The starting design is an 81-residue minibinder that lays two helices against a carrier domain-containing protein from Saccharothrix. The structures described here are models of the complex, and every binding outcome is a prediction drawn from them rather than a measurement.

Target: MQPNRVPWPAEFEEVLGAHLVERPAPGALAPDLDLEGAGVDSVTVIGLMVDLEDRFSFTFPDELLTTNTFATPGNLWKAIDSQLP

Starting binder: SEEEREEIRELYRFIYEKREFNFNIEEVLVVIKILKLLRRKKSASIDMIKRLIREDLPDIDDEILEQMANEIYEVYLELSQ

Structure prediction before any mutation:
């Protein structure tokens, strides 16, 4: 079996997983998971943004505040990673 | 700065507690963007907010636009206290 490889650090899974209806096992968070279907809705998205900005010490620029950014874990991490040094 | 990030977190927390909104994700993201702008400018009017909303959501229903603008203005005033 191939080892589980994800494009993001464990801290990303910890924060995002806490906002999902069913928290995935470590390494099981799929890059193409439909986040809205998994529990990230208009109510929870704000808390997710706050927790991510706090954990990774950044602020989402206006250009990235789009539904595409929050559609999947892959999109979300790519947006965050683009803001890190 | 860290102070700016703390102010943004306070803004998000305040919006979260006011979650009587029945907005979709796209609309909530626009609310956040506009409130961040209004706090930087330190001024707001309902008409200005409506224009900002339409720039991002040009096909928005008029009733939702009114509700959204009123909620944004109300939150802005509360956070400015």
């Amino acid at each position: 079996m191939q080892p589980n490889r994800v494009p993001w650090p464990a801290e990303f899974e910890e924060v995002l997983g806490a906002h999902l209806v069913e928290r995935p096992a470590p390494g099981a968070l799929a890059p193409d998971l439909d986040l809205e279907g998994a529990g990230v809705d208009s109510v929870t998205v704000i808390g997710l943004m706050v927790d991510l900005e706090d954990r990774f010490s950044f602020t989402f620029p206006d250009e990235l505040l789009t539904t595409n950014t929050f559609a999947t874990p892959g999109n979300l991490w790519k947006a965050i990673d683009s803001q890190l040094p | 700065s860290e102070e700016e990030r703390e102010e943004i977190r306070e803004l998000y927390r305040f919006i979260y507690e006011k979650r009587e909104f029945n907005f979709n994700i796209e609309e909530v993201l626009v609310v956040i963007k506009i409130l961040k702008l209004l706090r930087r400018k330190k001024s707001a009017s309902i008409d200005m907010i409506k224009r900002l909303i339409r720039e991002d959501l040009p096909d928005i229903d008029d009733e939702i636009l009114e509700q959204m603008a009123n909620e944004i203005y109300e939150v802005y005033l509360e956070l400015s206290q």

The binder's first helix runs along the target's Ile46, Met49 and Val50 and reaches the acidic Glu53 and Asp54. The following loop hydrogen-bonds to target Ser42 through the backbone of Phe23. The second helix covers target Leu65, Thr66 and Phe70 and brings lysines up to target Asp62. Each round mutates the binder and compares the result with the working design, the best so far.

Round 1 makes Arg5→Tyr + Ile8→Leu in the first helix, where Arg5 rests against target Ser57 and Ile8 grazes target Glu53 and Thr59. Given this pair, the binder is predicted to bind no differently, and the working design stays. Tyr5 lies against Glu53 and Leu8 against Thr59, apparently trading one modest contact for another.

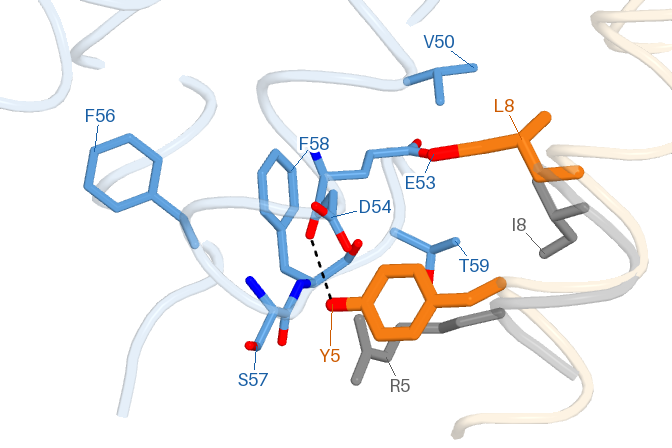
Arg5→Tyr + Ile8→Leu near target Glu53, Ser57 and Thr59, with old side chains gray, new ones orange and target residues blue. Each close-up shows one of several predicted models, with close polar atoms joined by dashes; only those that persist from model to model count as bonds in the text.

Round 2 tries Ile15→Gln + Glu26→Gln. Ile15 touches target Ile46, and Glu26, in the second helix, touches target Thr67. Here the mutations keep predicted binding steady and are not retained. Gln26 still meets Thr67, but Gln15 has no lasting contact, and Arg5 and Tyr12 lose some packing. New contacts from Ile32 to target Ile46 and Lys36 to target Glu53 may compensate.

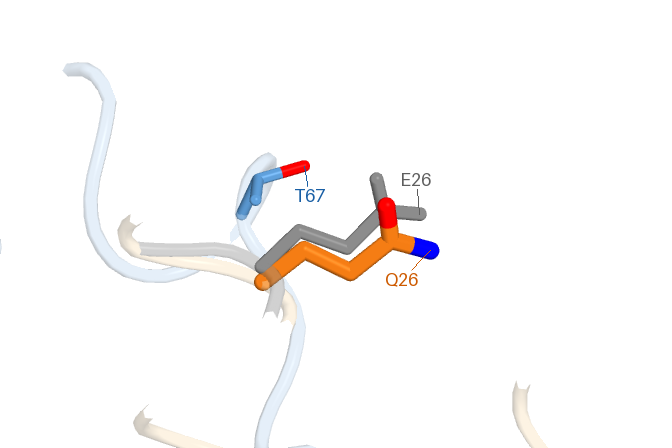
Glu26→Gln beside target Thr67.

Round 3 is Tyr16→Gln, at a first-helix position that leans on target Ile46. Assessed against the target, the variant shows a predicted gain in affinity and becomes the working design. Gln16 keeps the contact and Ile32 also reaches Ile46, while Arg19 leaves target Val43. A slimmer side chain may let the helices settle more closely around Ile46.

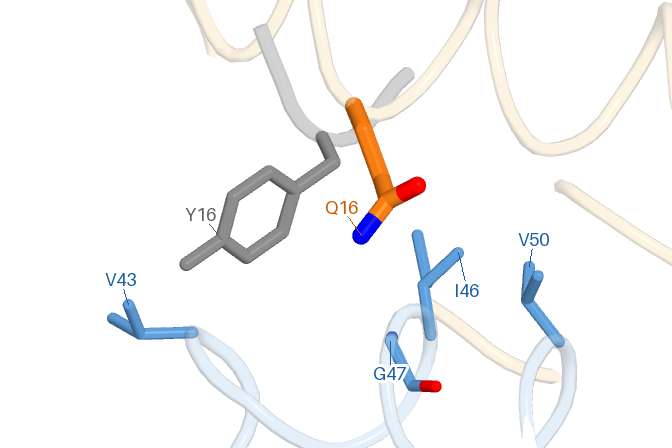
Tyr16→Gln with target Val43, Ile46, Gly47 and Val50.

Round 4 changes a neighbor that also meets target Ile46, with Ile15→Leu. The binder is expected to perform like the working design, which stays. Leu15 makes the same contact, so either aliphatic shape seems to serve.

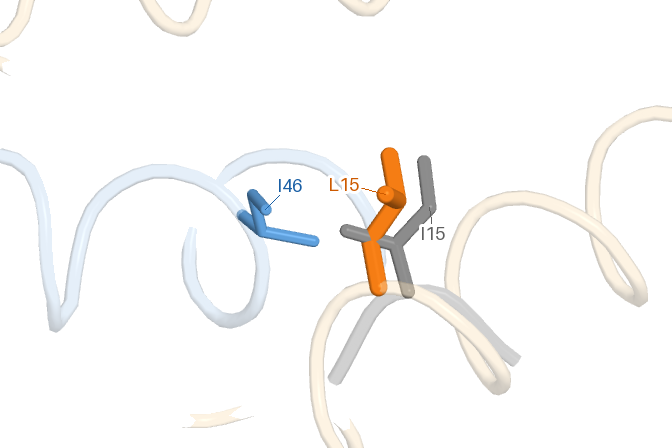
Ile15→Leu beside target Ile46.

Round 5 introduces Ile25→Val early in the second helix, against target Asp41 and Ser42. By the model's reckoning, this variant is as good a binder as the working design, and it is set aside. Valine touches the same residues, suggesting that isoleucine's extra carbon adds little.

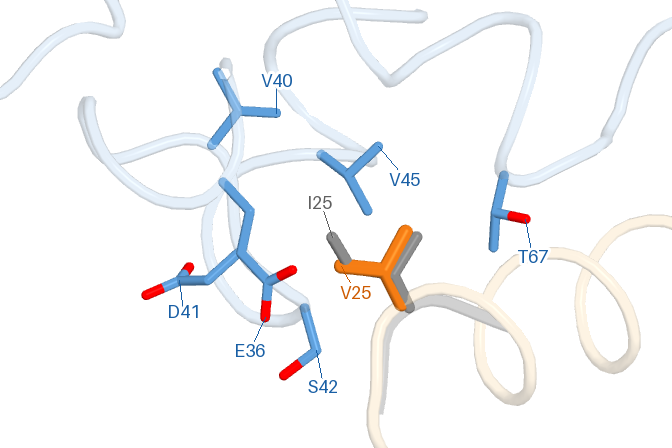
Ile25→Val near target Glu36, Asp41 and Ser42.

Round 6 combines Ile25→Glu + Lys36→His. Ile25 sits on target Asp41 and Ser42, while Lys36, farther along the helix, hydrogen-bonds to the backbone of target Phe60 and forms a salt bridge with Asp62. With these mutations the binder is expected to bind far worse, and they are dropped. The model cannot place it reliably, so no new contacts can be read. Glutamate may be repelled by Asp41, and the shorter, mostly neutral histidine may fail to replace lysine's bonds; either or both could be responsible.

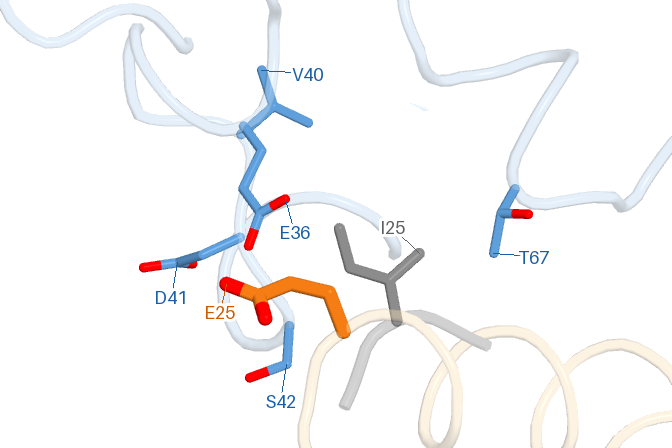
Ile25→Glu near target Glu36, Asp41 and Ser42.

Round 7 tests Glu26→Tyr, next to target Thr67. Here the mutation lowers predicted binding and is discarded. Tyr26 still touches Thr67, so the contacts offer no explanation, though a bulky ring may suit this spot less than flexible glutamate or glutamine.

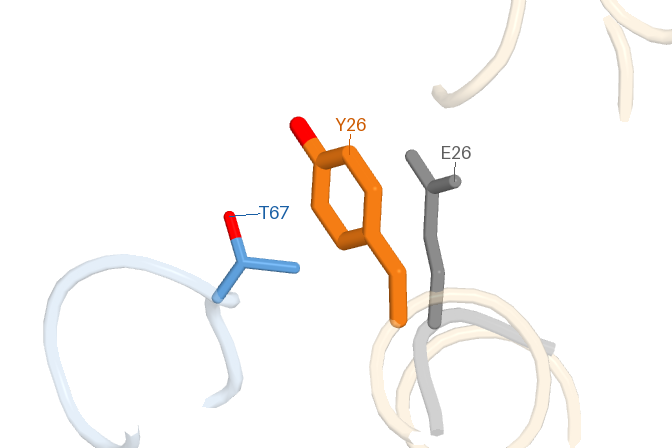
Glu26→Tyr beside target Thr67.

Round 8 makes Ile8→Asn + Asp61→Ser. Ile8 now lies against target Thr59, and the binder's Asp61 is in a loop with no stable target contact. The computed result is a gain in affinity, and both mutations enter the working design. Asn8 only brushes target Glu53 and Thr59, Ser61 stays clear, the binder's Glu4 comes against Thr59, and Ile32 leaves target Ile46. A small polar residue may suit this polar edge, and removing a negative charge may help against an acidic target, but the round cannot separate the two.

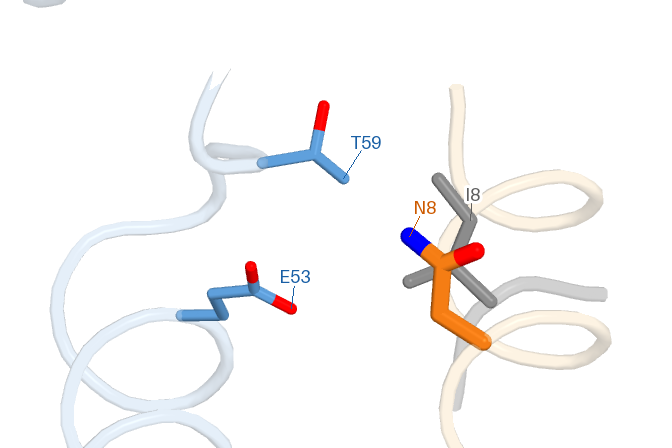
Ile8→Asn near target Glu53 and Thr59.

Round 9 pairs Lys33→Ala + Arg40→Leu in the second helix. Lys33 lies along target Asp62 and Leu65, and Arg40 forms a salt bridge with Asp62. This binder is predicted to underperform the working design and is not kept. Ala33 hardly reaches its neighbors and Leu40 makes no lasting contact, although Ile32 picks up Leu65. Losing packing and positive charge together around Asp62 is a plausible cause.

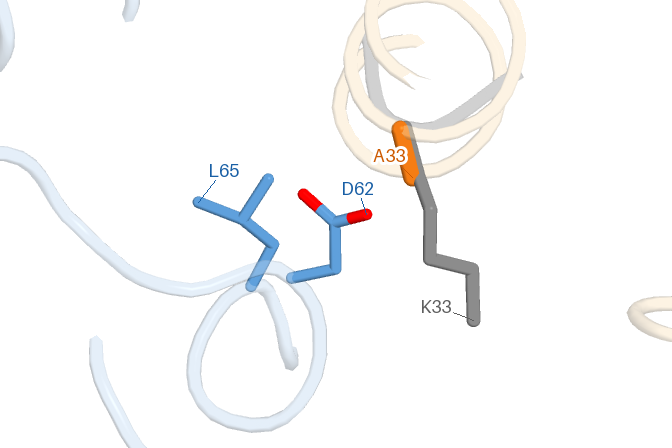
Lys33→Ala near target Asp62 and Leu65.

Round 10 is Tyr12→His. In the middle of the first helix, Tyr12 spreads over target Ile46, Met49, Val50 and Glu53, and hydrogen-bonds to Glu53. The model rates the variant a weaker binder, so tyrosine stays. His12 keeps the hydrogen bond but loses the packing, and a new contact between Ile32 and target Ile46 does not make up for it. Covering the hydrophobic patch appears to be tyrosine's main contribution.

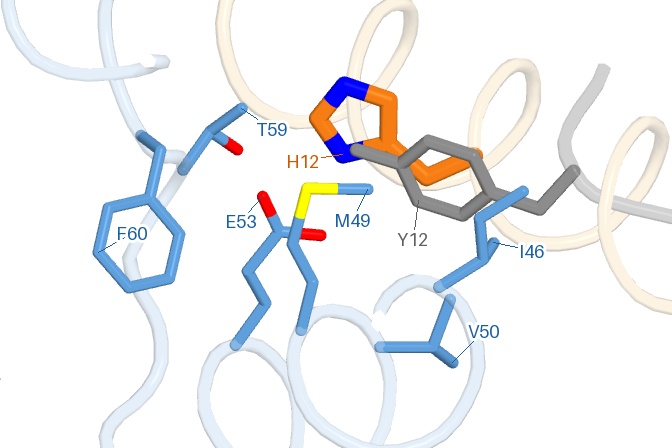
Tyr12→His with target Ile46, Met49, Val50 and Glu53.

Round 11 applies Arg5→Met + Arg40→Leu. Arg5 now hydrogen-bonds to the backbone of target Ser57 and touches Ser57 and Thr59, while Arg40 pairs with target Asp62. So mutated, the binder is predicted to bind worse, and the working design stands. Met5 retains only the Ser57 packing, having no side-chain hydrogen-bond donor, and Leu40 again finds no partner. The loss could come from either position.

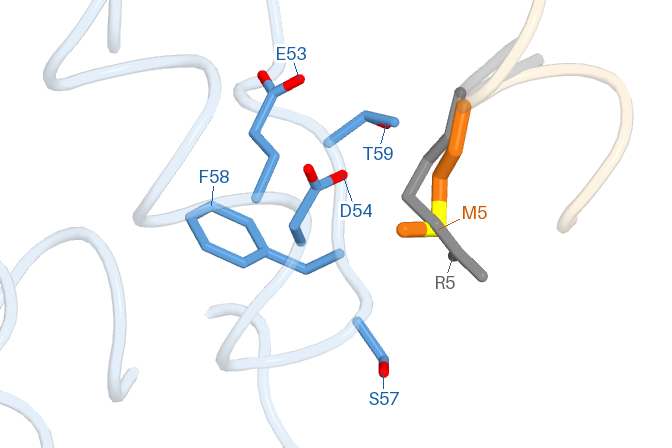
Arg5→Met near target Ser57, Phe58 and Thr59.

Round 12 reverses the charge facing target Asp62, with Arg40→Glu alone. Here predicted binding holds steady, and Arg40 remains. Glu40 makes no stable contact, so the salt bridge seems dispensable. That points toward Lys33 and Arg5 in rounds 9 and 11, although leucine at 40 may carry a cost of its own.

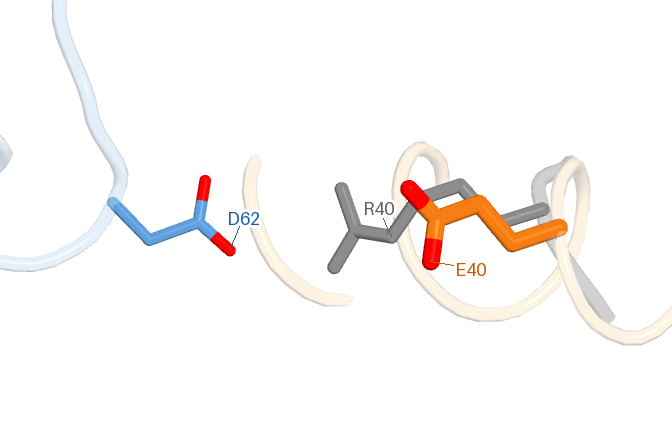
Arg40→Glu near target Asp62.

Round 13 tries Asn8→Thr, where asparagine skims target Glu53 and Thr59. The variant shows a computed loss in affinity and is dropped. Thr8 presses against Thr59, as isoleucine did, and Glu4 loses its contact there, while Ile32 regains target Ile46. A side chain branched close to the backbone may fit this edge less well than asparagine.

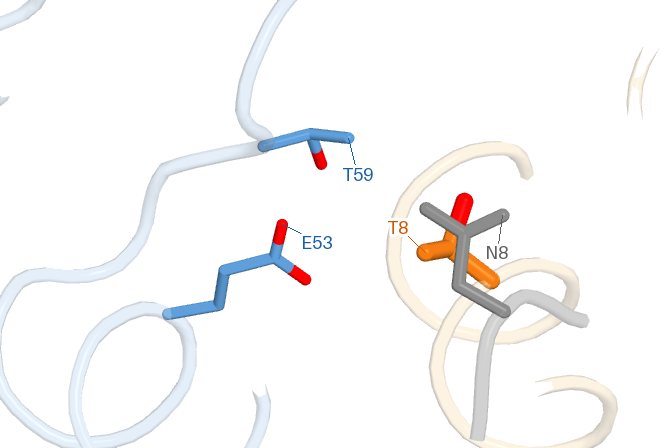
Asn8→Thr near target Glu53 and Thr59.

Round 14 makes Arg9→Phe + Asn24→His. Arg9, in the first helix, touches target Val50 and forms a salt bridge with Asp54; Asn24, in the loop, grazes target Ser42. The binder is predicted to fall far below the working design, which is retained. Phe9 lies on Val50 and Asp54 but cannot pair with the charge. His24 still only grazes Ser42, and Ile25 shifts from Ser42 to target Val45. The lost salt bridge is the likelier cause, though the loop change may contribute.

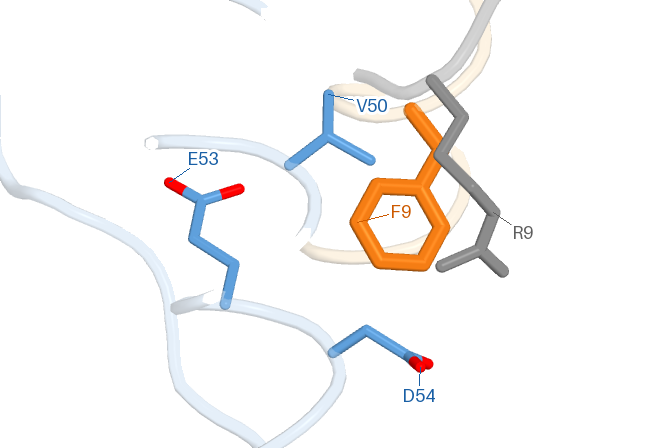
Arg9→Phe with target Val50, Glu53 and Asp54.

Round 15 is Val28→Ser, at a second-helix position seated on target Ser42 and Ile46. By the model's reckoning this is a weaker binder, and valine stays. Ser28 keeps only a faint touch on Ser42, and Ile15 also loses Ile46, although Ile32 gains it. A small polar side chain probably leaves the hydrophobic cluster around Ile46 underfilled.

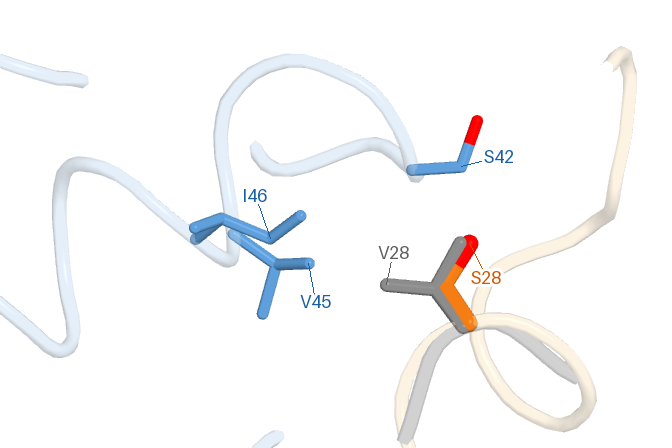
Val28→Ser with target Ser42, Val45 and Ile46.

Round 16 restores two starting residues with Asn8→Ile + Gln16→Tyr. Asn8 lies lightly by target Glu53 and Thr59, and Gln16 touches target Ile46. Given these reversions, the binder is expected to bind worse, so they are not kept. Ile8 meets Thr59 as Glu4 leaves it, and Tyr16 touches target Val43 and Ile46. The added hydrophobic contact brings no apparent benefit, in agreement with rounds 3 and 13, and Ser61 alone does not preserve the earlier gains.

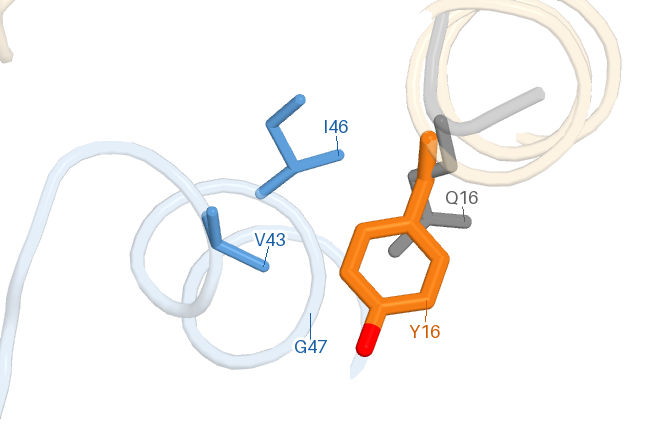
Gln16→Tyr with target Val43, Ile46 and Gly47.

Round 17 combines Ile15→Leu + Lys36→Arg. Ile15 touches target Ile46, and Lys36 now holds only its hydrogen bond to the backbone of target Phe60. Here the mutations raise predicted binding, and both are carried forward. Leu15 stays on Ile46, while Arg36 keeps the hydrogen bond and adds a salt bridge to target Asp62. Arg5 gains target Phe58, Glu4 leaves target Thr59, and Tyr12 loses its hydrogen bond to target Glu53. Since Ile15→Leu was neutral in an earlier design, the likelier source is arginine, whose broad guanidinium group can serve both partners.

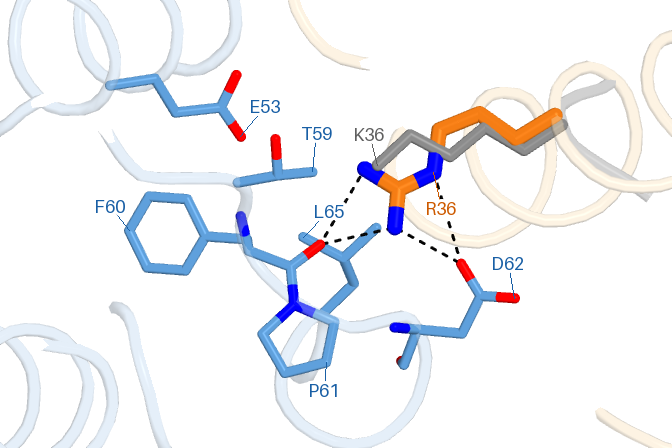
Lys36→Arg with target Phe60 and Asp62.

The best design overall carries Ile8→Asn + Ile15→Leu + Tyr16→Gln + Lys36→Arg + Asp61→Ser. It is predicted to bind far better than the start, with a confidently modeled interface.

Final binder: SEEEREENRELYRFLQEKREFNFNIEEVLVVIKILRLLRRKKSASIDMIKRLIREDLPDISDEILEQMANEIYEVYLELSQ

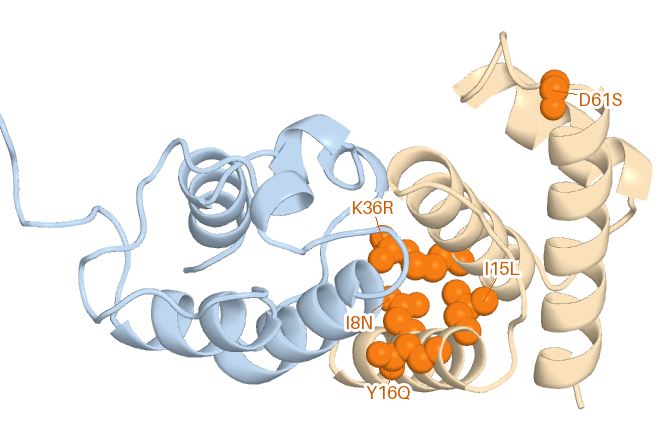
The whole final complex, with the target pale blue, the binder pale orange and side chains that differ from the start as orange spheres.

The predictions favor a binder that covers the target's Ile46, Met49 and Val50 with tyrosine at 12 and aliphatic side chains at 15, 28 and 32. Isoleucine or valine serves at 25. Leu29 on target Leu65 and Phe70, and the Phe23 backbone bond to target Ser42, persist but go untested. Around this core, the models favor long basic side chains: Arg9 for target Asp54, Arg36 for the Phe60 backbone and Asp62, and probably Lys33 and Arg5, whereas the charge at 40 matters little. At the edges they prefer polar Asn8 and Gln16. They disfavor smaller polar residues at 12 and 28, isoleucine or threonine at 8, and tyrosine at 16 or 26. On the evidence of paired mutations, they also warn against an acid at 25 and against giving up the positive charge at 9 or 36.